Researcher: The target is the HPr family phosphocarrier protein from Schlesneria: MSEPTVHRRKVTVVNEQGLHFRPCQLIALAVQQHQSSMIITRGSTRADAKSLLELLALAAEQGTDLELEASGPDAVDVLSEVSELFSRGFQTPNQSH

The starting antibody Fv, numbered sequentially along each chain, is: VH: EVQLVQSGAEVKKPGASVKVSCKASGYTISSYNMYWVRQAPGQGLEWIGEIRPRFDFLNFNEKFKSRATLTVDTSTSTAYLELSSLRSEDTAVYYCARTGYDSYWGQGTLVTVSS VL: DIQMTQSPSSLSASVGDRVTITCKASQNIRSRLAWFQQKPGKAPKGLIRSASTLYSGVPSRFSGSGSGTDFTLTISSLQPEDFATYYCQQSYLFQVTFGQGTKVEIK

In silico complex, binder last:
């Protein structure tokens, strides 16, 4: 039985406050809008990207390198969207106060 | 069956506020997004914003960000849009909608702003 | 902001015709596009999500295609009940924008 294809990409936390509540919220919402799953890894610690609590537990500060692993029918899309959130420092044009 | 039932039509003067309600039935309102969309007479659809209560998440069209308030009361299963500092160009039909994997829309609420 | 431009703004067609409506995004939105149908005096109705996935209960004569910036809604055999205005909507990276609409009139 063949293993599903897993897509991987390295990202860096560039925003000053790191993966606090708002960035983790955006990641979880973005992944939940897709059919694919995503795991975010900091060293040996793994987080289900659909879980706000697991993402917060990564405690990733500015400058931290993380690995995104996505699998599923829209894995390339969700990987690209989450990677773009990281590269923008989680700033969105229509974000609320 | 999922239903979104909105409050009745409103007539307001410029400078006032309006609060439109959207009562959800057939699902747990806090588990899904709620969009608010409006349509001025003879015009297209304009997105106002969204609320995702489970995530404590608000997202607004920049045009409305300073004047729009979105809330959900889970005890009554009702979402609210409040729009302040009304102008005549705010005259429109206002819709609530749960969209995404499924698509459900309220029947619309006409808000007329005239002096 | 991501702008969505629909073409044509309006069209007239006969029952049985194949109708094609296009929607162009000002930047790559992947497949984050939905299509809606609205009849006069009624709320919009979802047709398609994720560029090509029909919502439940939508007739199979409706189809969507495209990704990136160029998207198409096709009605393979126009029916009298398809007289409506059609809107595309993108939702890429928490920004939501509707196209300006395409009015389909039955000859």
């Amino acid at each position: 039985m063949s293993e599903p294809t897993v897509h991987r990409r390295k990202v860096t936390v560039v925003n000053e406050q790191g993966l606090h509540f708002r960035p983790c919220q955006l990641i979880a919402l973005a992944v939940q809008q897709h059919q694919s799953s995503m795991i975010i890894t900091r060293g040996s610690t793994r987080a289900d990207a659909k879980s706000l609590l697991e993402l917060l537990a990564l405690a990733a500060e500015q400058g931290t390198d993380l690995e995104l692993e996505a699998s599923g029918p829209d894995a390339v899309d969700v990987l690209s969207e989450v990677s773009e959130l990281f590269s923008r420092g989680f700033q969105t044009p229509n974000q609320s106060h | 069956e999922v239903q979104l039932v909105q409050s009745g039509a409103e007539v307001k003067k410029p400078g006032a506020s309006v609060k439109v309600s959207c009562k959800a039935s057939g699902y747990t309102i806090s588990s899904y997004n709620m969009y608010w969309v409006r349509q001025a007479p003879g015009q297209g659809l304009e997105w106002i914003g969204e609320i995702r209560p489970r995530f404590d998440f608000l997202n607004f069209n920049e045009k409305f960000k300073s004047r729009a308030t979105l809330t959900v009361d889970t005890s009554t299963s009702t979402a609210y849009l409040e729009l302040s500092s009304l102008r005549s160009e705010d005259t429109a039909v206002y819709y609530c909608a749960r969209t995404g994997y499924d698509s459900y829309w309220g029947q619309g609420t006409l808000v007329t702003v005239s002096s | 902001d991501i702008q969505m431009t629909q073409s044509p703004s309006s069209l007239s067609a006969s029952v049985g015709d194949r109708v094609t409506i296009t929607c162009k995004a000002s930047q790559n939105i992947r497949s984050r596009l939905a299509w809606f149908q609205q009849k006069p005096g009624k709320a919009p109705k979802g047709l398609i999500r994720s560029a090509s996935t029909l919502y439940s209960g939508v007739p199979s004569r409706f189809s969507g295609s495209g990704s990136g910036t160029d998207f198409t809604l096709t009605i393979s055999s126009l029916q009298p009940e398809d007289f409506a205005t059609y809107y595309c909507q993108q939702s890429y990276l928490f920004q939501v924008t509707f196209g300006q609409g395409t009015k389909v009139e039955i000859k």

Modeller: All structures and outcomes here come from comparing computed predictions, not from measurements.

Researcher: The first trial changes R to Y at heavy-chain position H:52 and R to L at light-chain position L:30. H:R52, in CDR-H2, rests on target L29, and L:R30, in CDR-L1, on target S80. What happens?

Modeller: The design ranks higher and becomes the template. H:Y52 still meets target L29, while L:L30 lies against target D77, S80 and E81. Leucine may fit this helical surface more snugly, but either change could be responsible.

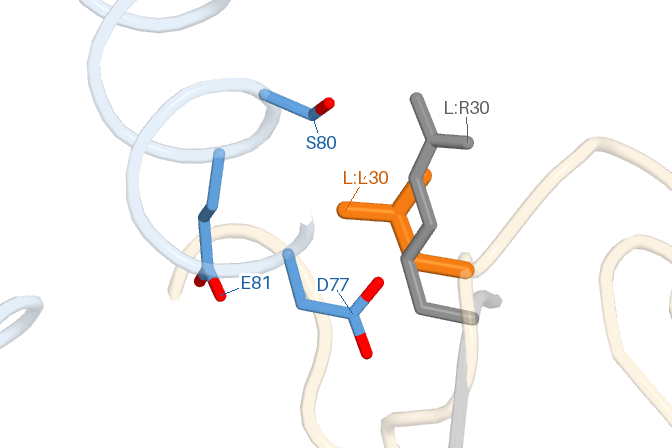
R to L at position L:30 beside target D77, S80 and E81, with the old side chain gray, the new one orange and target residues blue. Here and below, any dashes link polar atoms that lie close in one sampled model; the discussion ignores those that don't recur across predictions.

Researcher: What about L to Y at position L:30, L to V at L:93 and F to M at L:94? L:L30 has those helix contacts. In CDR-L3, L:L93 touches target E84, L85, R88 and P93 and hydrogen-bonds through its backbone to E81, while L:F94 covers target L26, L29, A30 and L85.

Modeller: The modelled interface deteriorates sharply, so the template stays. The variant cannot be placed reliably. Smaller CDR-L3 side chains may leave the hydrophobic patch underfilled, though the tyrosine could also contribute.

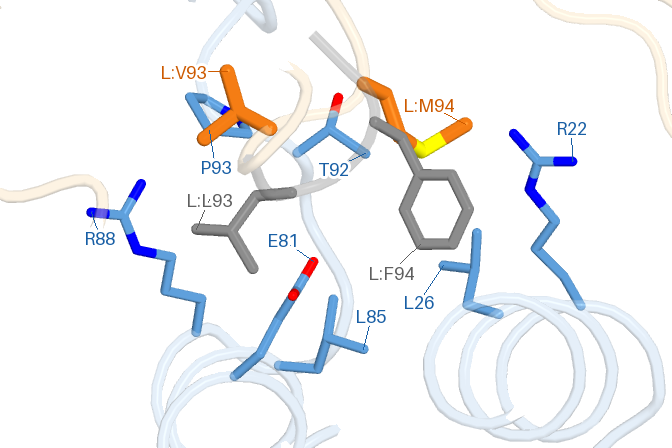
F to M at position L:94 and L to V at L:93, overlaid on the template's pose near target L26, E81, L85 and R88.

Researcher: And L to N at position L:30 alone, replacing the leucine against target D77, S80 and E81?

Modeller: It ranks about the same, and leucine is retained. L:N30 keeps only target D77. Asparagine is polar but close to leucine in size, which suggests that size matters more here than hydrophobicity.

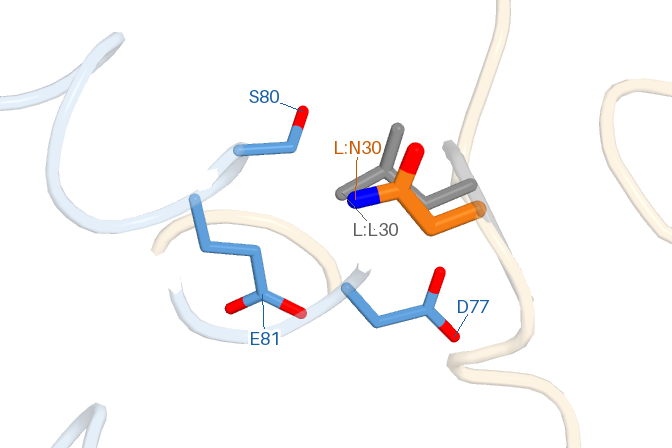
L to N at position L:30, with target D77, S80 and E81.

Researcher: Next is R to K at position L:32, in CDR-L1. The arginine leans on and hydrogen-bonds to target Q33, and forms a salt bridge with target E81.

Modeller: This change is predicted to strengthen binding and joins the template. L:K32 preserves the hydrogen bond and salt bridge, but its packing shifts from target Q33 to E81. Its compact charged tip probably fits between them more easily than arginine's broad guanidinium group.

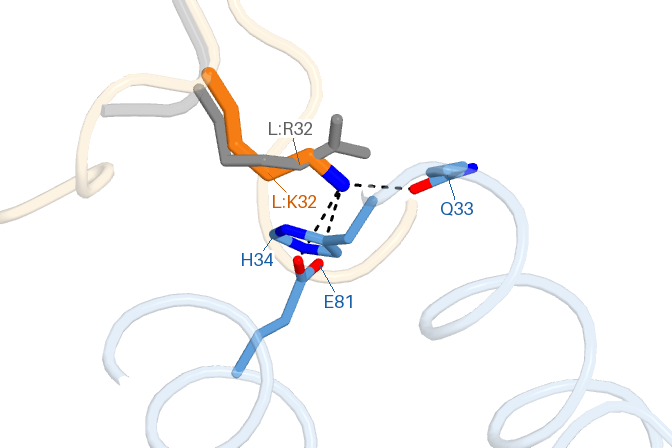
R to K at position L:32, with target Q33, H34 and E81.

Researcher: How does F to Y at position H:57 fare with L to R at L:30? H:F57, in CDR-H2, spans target R22, Q25, L26 and L29, and L:L30 spans target D77, S80 and E81.

Modeller: The pair ranks far lower and is dropped. H:Y57 loses target R22 and L26. L:R30 touches target S80 and gains a salt bridge to E84, but L:K32 loses its hydrogen bond to target Q33. Poorer packing at either site may outweigh the new charge pair.

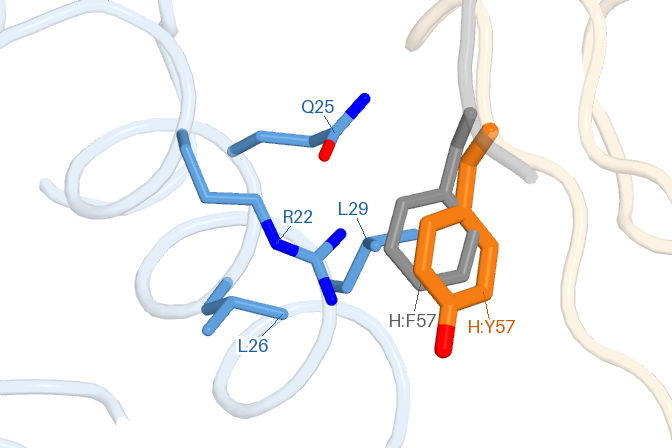
F to Y at position H:57, with target R22, Q25, L26 and L29.

Researcher: Now take N to D at position H:59 and Y to L at H:101. H:N59 only grazes target R22 and N94. H:Y101, in CDR-H3, hydrogen-bonds to the backbone of target H34 and rests on Q35.

Modeller: The ranking is essentially unchanged, and neither is kept. H:D59 hydrogen-bonds to target N94 and H:L101 meets target Q33 and H34, while H:F57 loses target R22 and L26. The gains and losses may cancel.

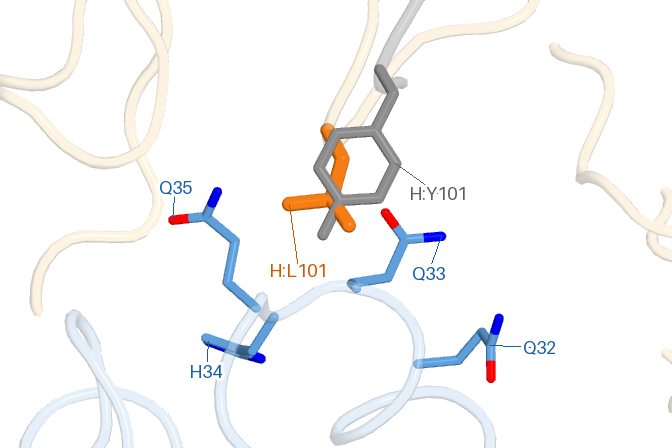
Y to L at position H:101, with target Q32, Q33, H34 and Q35.

Researcher: What of T to I at position L:53? This CDR-L2 threonine has no consistent contact with the target.

Modeller: The design ranks level with the template, which stays. L:I53 just brushes target Q35, probably too peripheral a contact for the added hydrophobic surface to count.

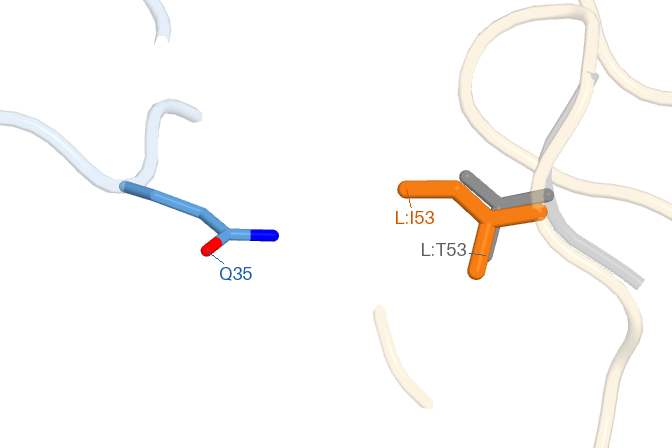
T to I at position L:53, with target Q35.

Researcher: And L to T at position H:58, in CDR-H2, where the leucine's backbone hydrogen-bonds to target R22?

Modeller: Predicted binding is about the same, so leucine remains. H:T58 makes the same bond, as is plausible for an interaction supplied by the main chain.

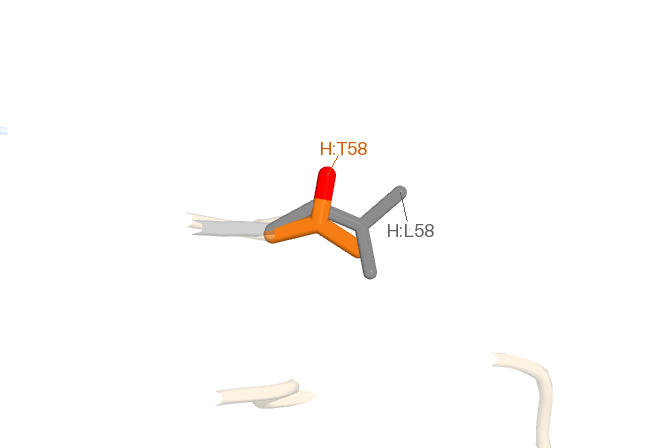
L to T at position H:58.

Researcher: The next trial changes L to G at position L:30, where leucine contacts target D77, S80 and E81.

Modeller: This variant is expected to be a much weaker binder and is set aside. L:G30 hardly reaches target D77, and a new hydrogen bond from L:S31 to that residue does not compensate. Unlike asparagine, glycine has no side chain to fill the space, and it may also loosen the loop.

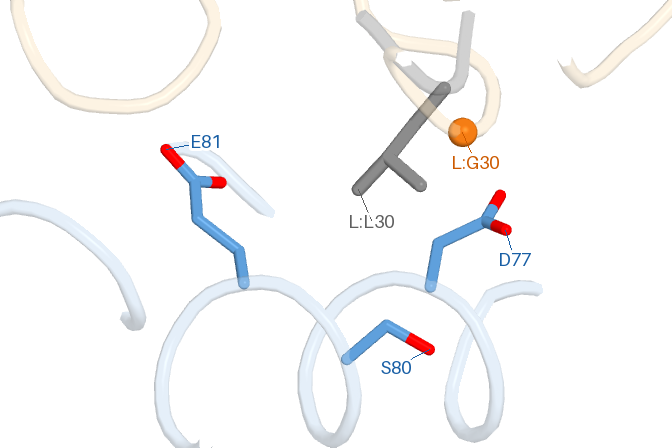
L to G at position L:30, with target D77, S80 and E81.

Researcher: What about Y to F at position H:32, P to N at H:53 and L to Y at L:30? Neither heavy-chain residue steadily touches the target, while L:L30 sits on the helix bearing target E81.

Modeller: The combination ranks far lower and is discarded. The new heavy-chain residues remain out of contact, L:Y30 meets only target S80, and L:K32 loses its bond to target Q33. The ring may be too bulky, although removing proline could also disturb CDR-H2.

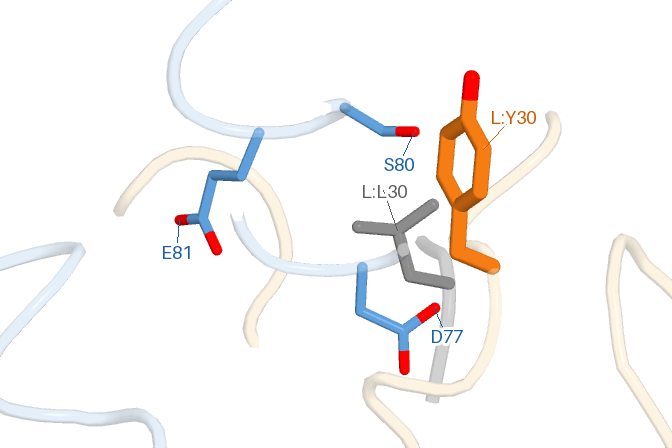
L to Y at position L:30, with target D77, S80 and E81.

Researcher: Consider D to S at position H:56, L to R at L:30 and K to R at L:32. The H:D56 backbone hydrogen-bonds to target Q25. Both light-chain residues contact target E81, and L:K32 also bonds to target Q33.

Modeller: These changes are predicted to weaken binding greatly, and none is kept. H:S56 preserves the backbone bond. L:R30 hydrogen-bonds to target S80 but leaves D77 and E81, while L:R32 keeps the salt bridge without the bond to target Q33. The arginines are the likelier cause, given lysine's earlier advantage at L:32.

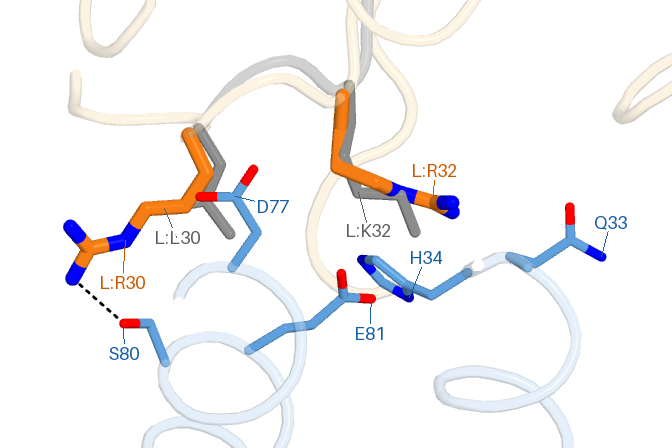
K to R at position L:32 and L to R at L:30, with target Q33, D77, S80 and E81.

Researcher: And L to S at position L:30 with K to Y at L:32, replacing the same neighbours of target E81?

Modeller: The design ranks far below the template, which stands. No trustworthy pose emerges, so new contacts are unknown. Tyrosine cannot supply lysine's positive charge, and serine may be too small, but their effects cannot be separated.

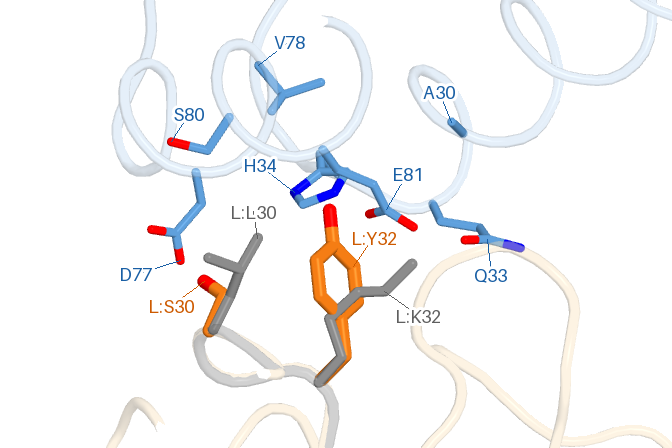
K to Y at position L:32 and L to S at L:30, overlaid on the template's pose near target Q33, D77, S80 and E81.

Researcher: Next come Y to T at position H:101, K to R at L:32 and Q to S at L:95. The old residues contact target H34 and Q35, Q33 and E81, and P93, respectively.

Modeller: The modelled interface deteriorates, so the template is unchanged. H:T101 has no lasting contact, and L:S95 only skims target P93 and N94. L:R32 matches lysine's contacts, but L:L30 and the L:L93 backbone lose target E81. Arginine may crowd its neighbours, though the other changes could share the cost.

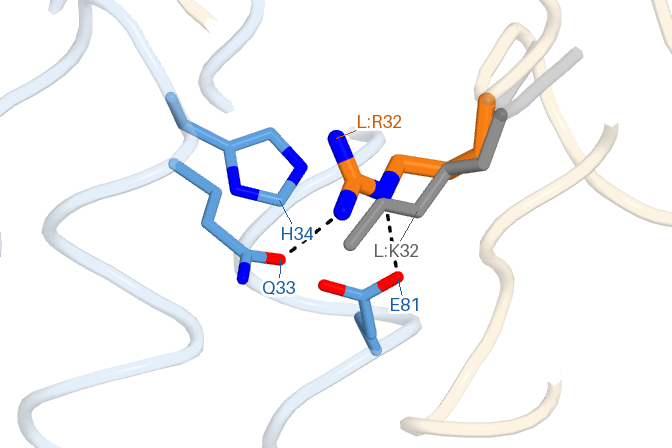
K to R at position L:32, with target Q33, H34 and E81.

Researcher: What follows from Y to N at position H:52, R to S at H:54 and L to H at L:93? H:Y52 rests on target L29 and hydrogen-bonds to Q32, which H:R54 grazes. L:L93 engages target E81, E84, L85 and R88.

Modeller: A much weaker binder is expected, and the changes are dropped. The pose is too uncertain for contacts to explain why. Polar replacements for tyrosine and leucine might cover target L29 and L85 poorly.

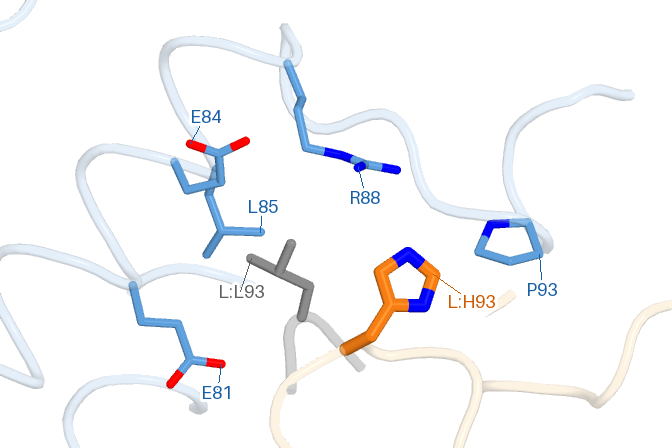
L to H at position L:93, overlaid on the template's pose near target E81, E84, L85 and R88.

Researcher: How about F to Y at position H:55, L to D at H:58 and Q to V at L:95? H:F55 lies on target A28, L29 and Q32, with a backbone bond to Q25. H:L58 bonds to target R22, and L:Q95 touches target P93.

Modeller: It ranks lower and is not adopted. H:Y55 adds hydrogen bonds to target Q32 and the K50 backbone, and L:V95 touches target P93 and N94. However, H:D58 loses target R22 and H:F57 loses target L26. The added bonds may not repay these losses.

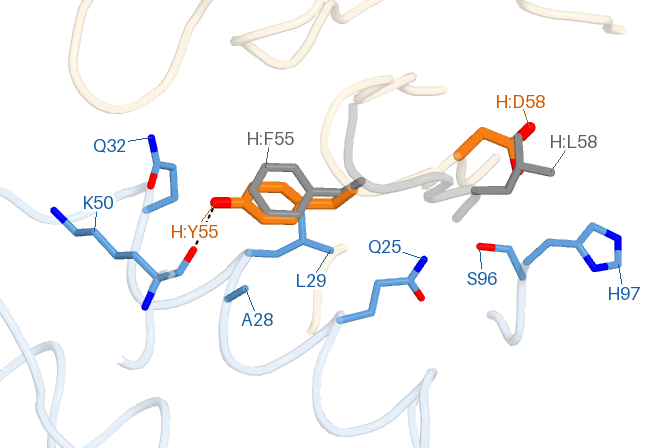
F to Y at position H:55 and L to D at H:58, with target Q25, A28, L29, Q32 and K50.

Researcher: And F to L at position L:94 alone? The ring contacts target L26, L29, A30 and L85.

Modeller: That is predicted to weaken binding, so phenylalanine stays. L:L94 keeps target L26 and L29 but misses A30 and L85. Leucine is hydrophobic too, but seems too small to bridge the two helices.

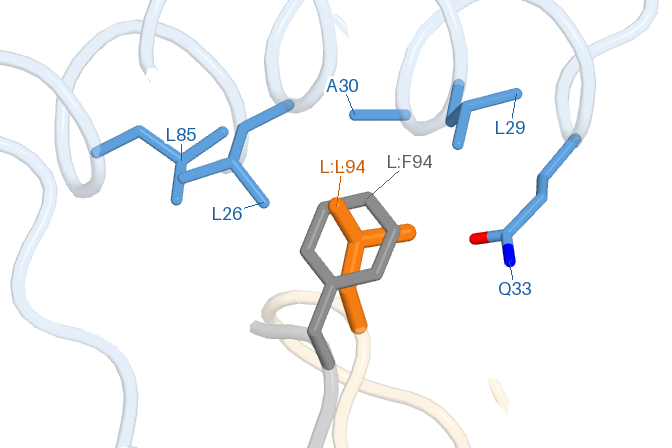
F to L at position L:94, with target L26, L29, A30 and L85.

Researcher: What about R to P at position H:54, Y to K at H:101 and Y to F at L:55? H:R54 brushes target Q32, H:Y101 contacts target H34 and Q35, and L:Y55 makes no regular contact.

Modeller: The modelled interface improves, and all three are kept. H:P54 and L:F55 have no steady target partner, H:K101 only grazes target Q35, and H:F55 now reaches target L52. The changed residues' own contacts do not explain the gain. Proline may stiffen CDR-H2 favourably, but no trial isolates it.

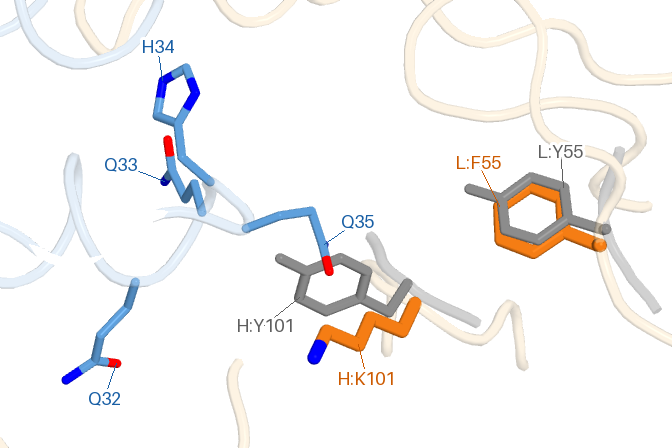
Y to K at position H:101 and Y to F at L:55, with target Q32, Q33, H34 and Q35.

Researcher: Which design is best overall?

Modeller: This latest template, which ranks far higher than the start. It carries H:Y52, H:P54, H:K101, L:L30, L:K32 and L:F55: VH: EVQLVQSGAEVKKPGASVKVSCKASGYTISSYNMYWVRQAPGQGLEWIGEIYPPFDFLNFNEKFKSRATLTVDTSTSTAYLELSSLRSEDTAVYYCARTGKDSYWGQGTLVTVSS VL: DIQMTQSPSSLSASVGDRVTITCKASQNILSKLAWFQQKPGKAPKGLIRSASTLFSGVPSRFSGSGSGTDFTLTISSLQPEDFATYYCQQSYLFQVTFGQGTKVEIK

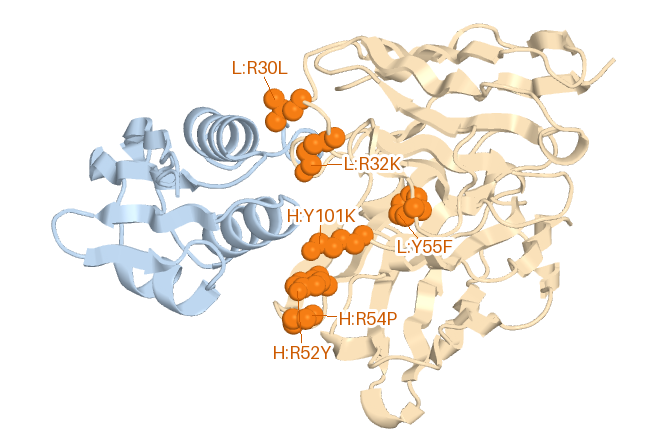
The final complex, with the target pale blue, the binder pale orange and side chains that differ from the start as orange spheres.

Researcher: What does this target want from a binder?

Modeller: The predictions favour aromatic cover around target L26 and L29, supplied by H:Y52, H:F55, H:F57 and L:F94. The evidence is clearest for L:F94, whose ring reaches across to target L85, where L:L93 also packs. The CDR-H2 backbone adds hydrogen bonds to target R22 and Q25.

Along the acidic helix, they favour lysine at L:32, linking target E81 and Q33, and a medium-sized side chain at L:30, either leucine or asparagine. The edge positions H:101 and L:53 appear more tolerant.

They disfavour glycine at L:30, arginine at L:32 and leucine at L:94. Tyrosine, arginine or serine at L:30 and replacements for L:L93 also fare poorly, though they appear only alongside other changes. Extra hydrogen bonds or salt bridges do not seem to make up for lost packing on these helices.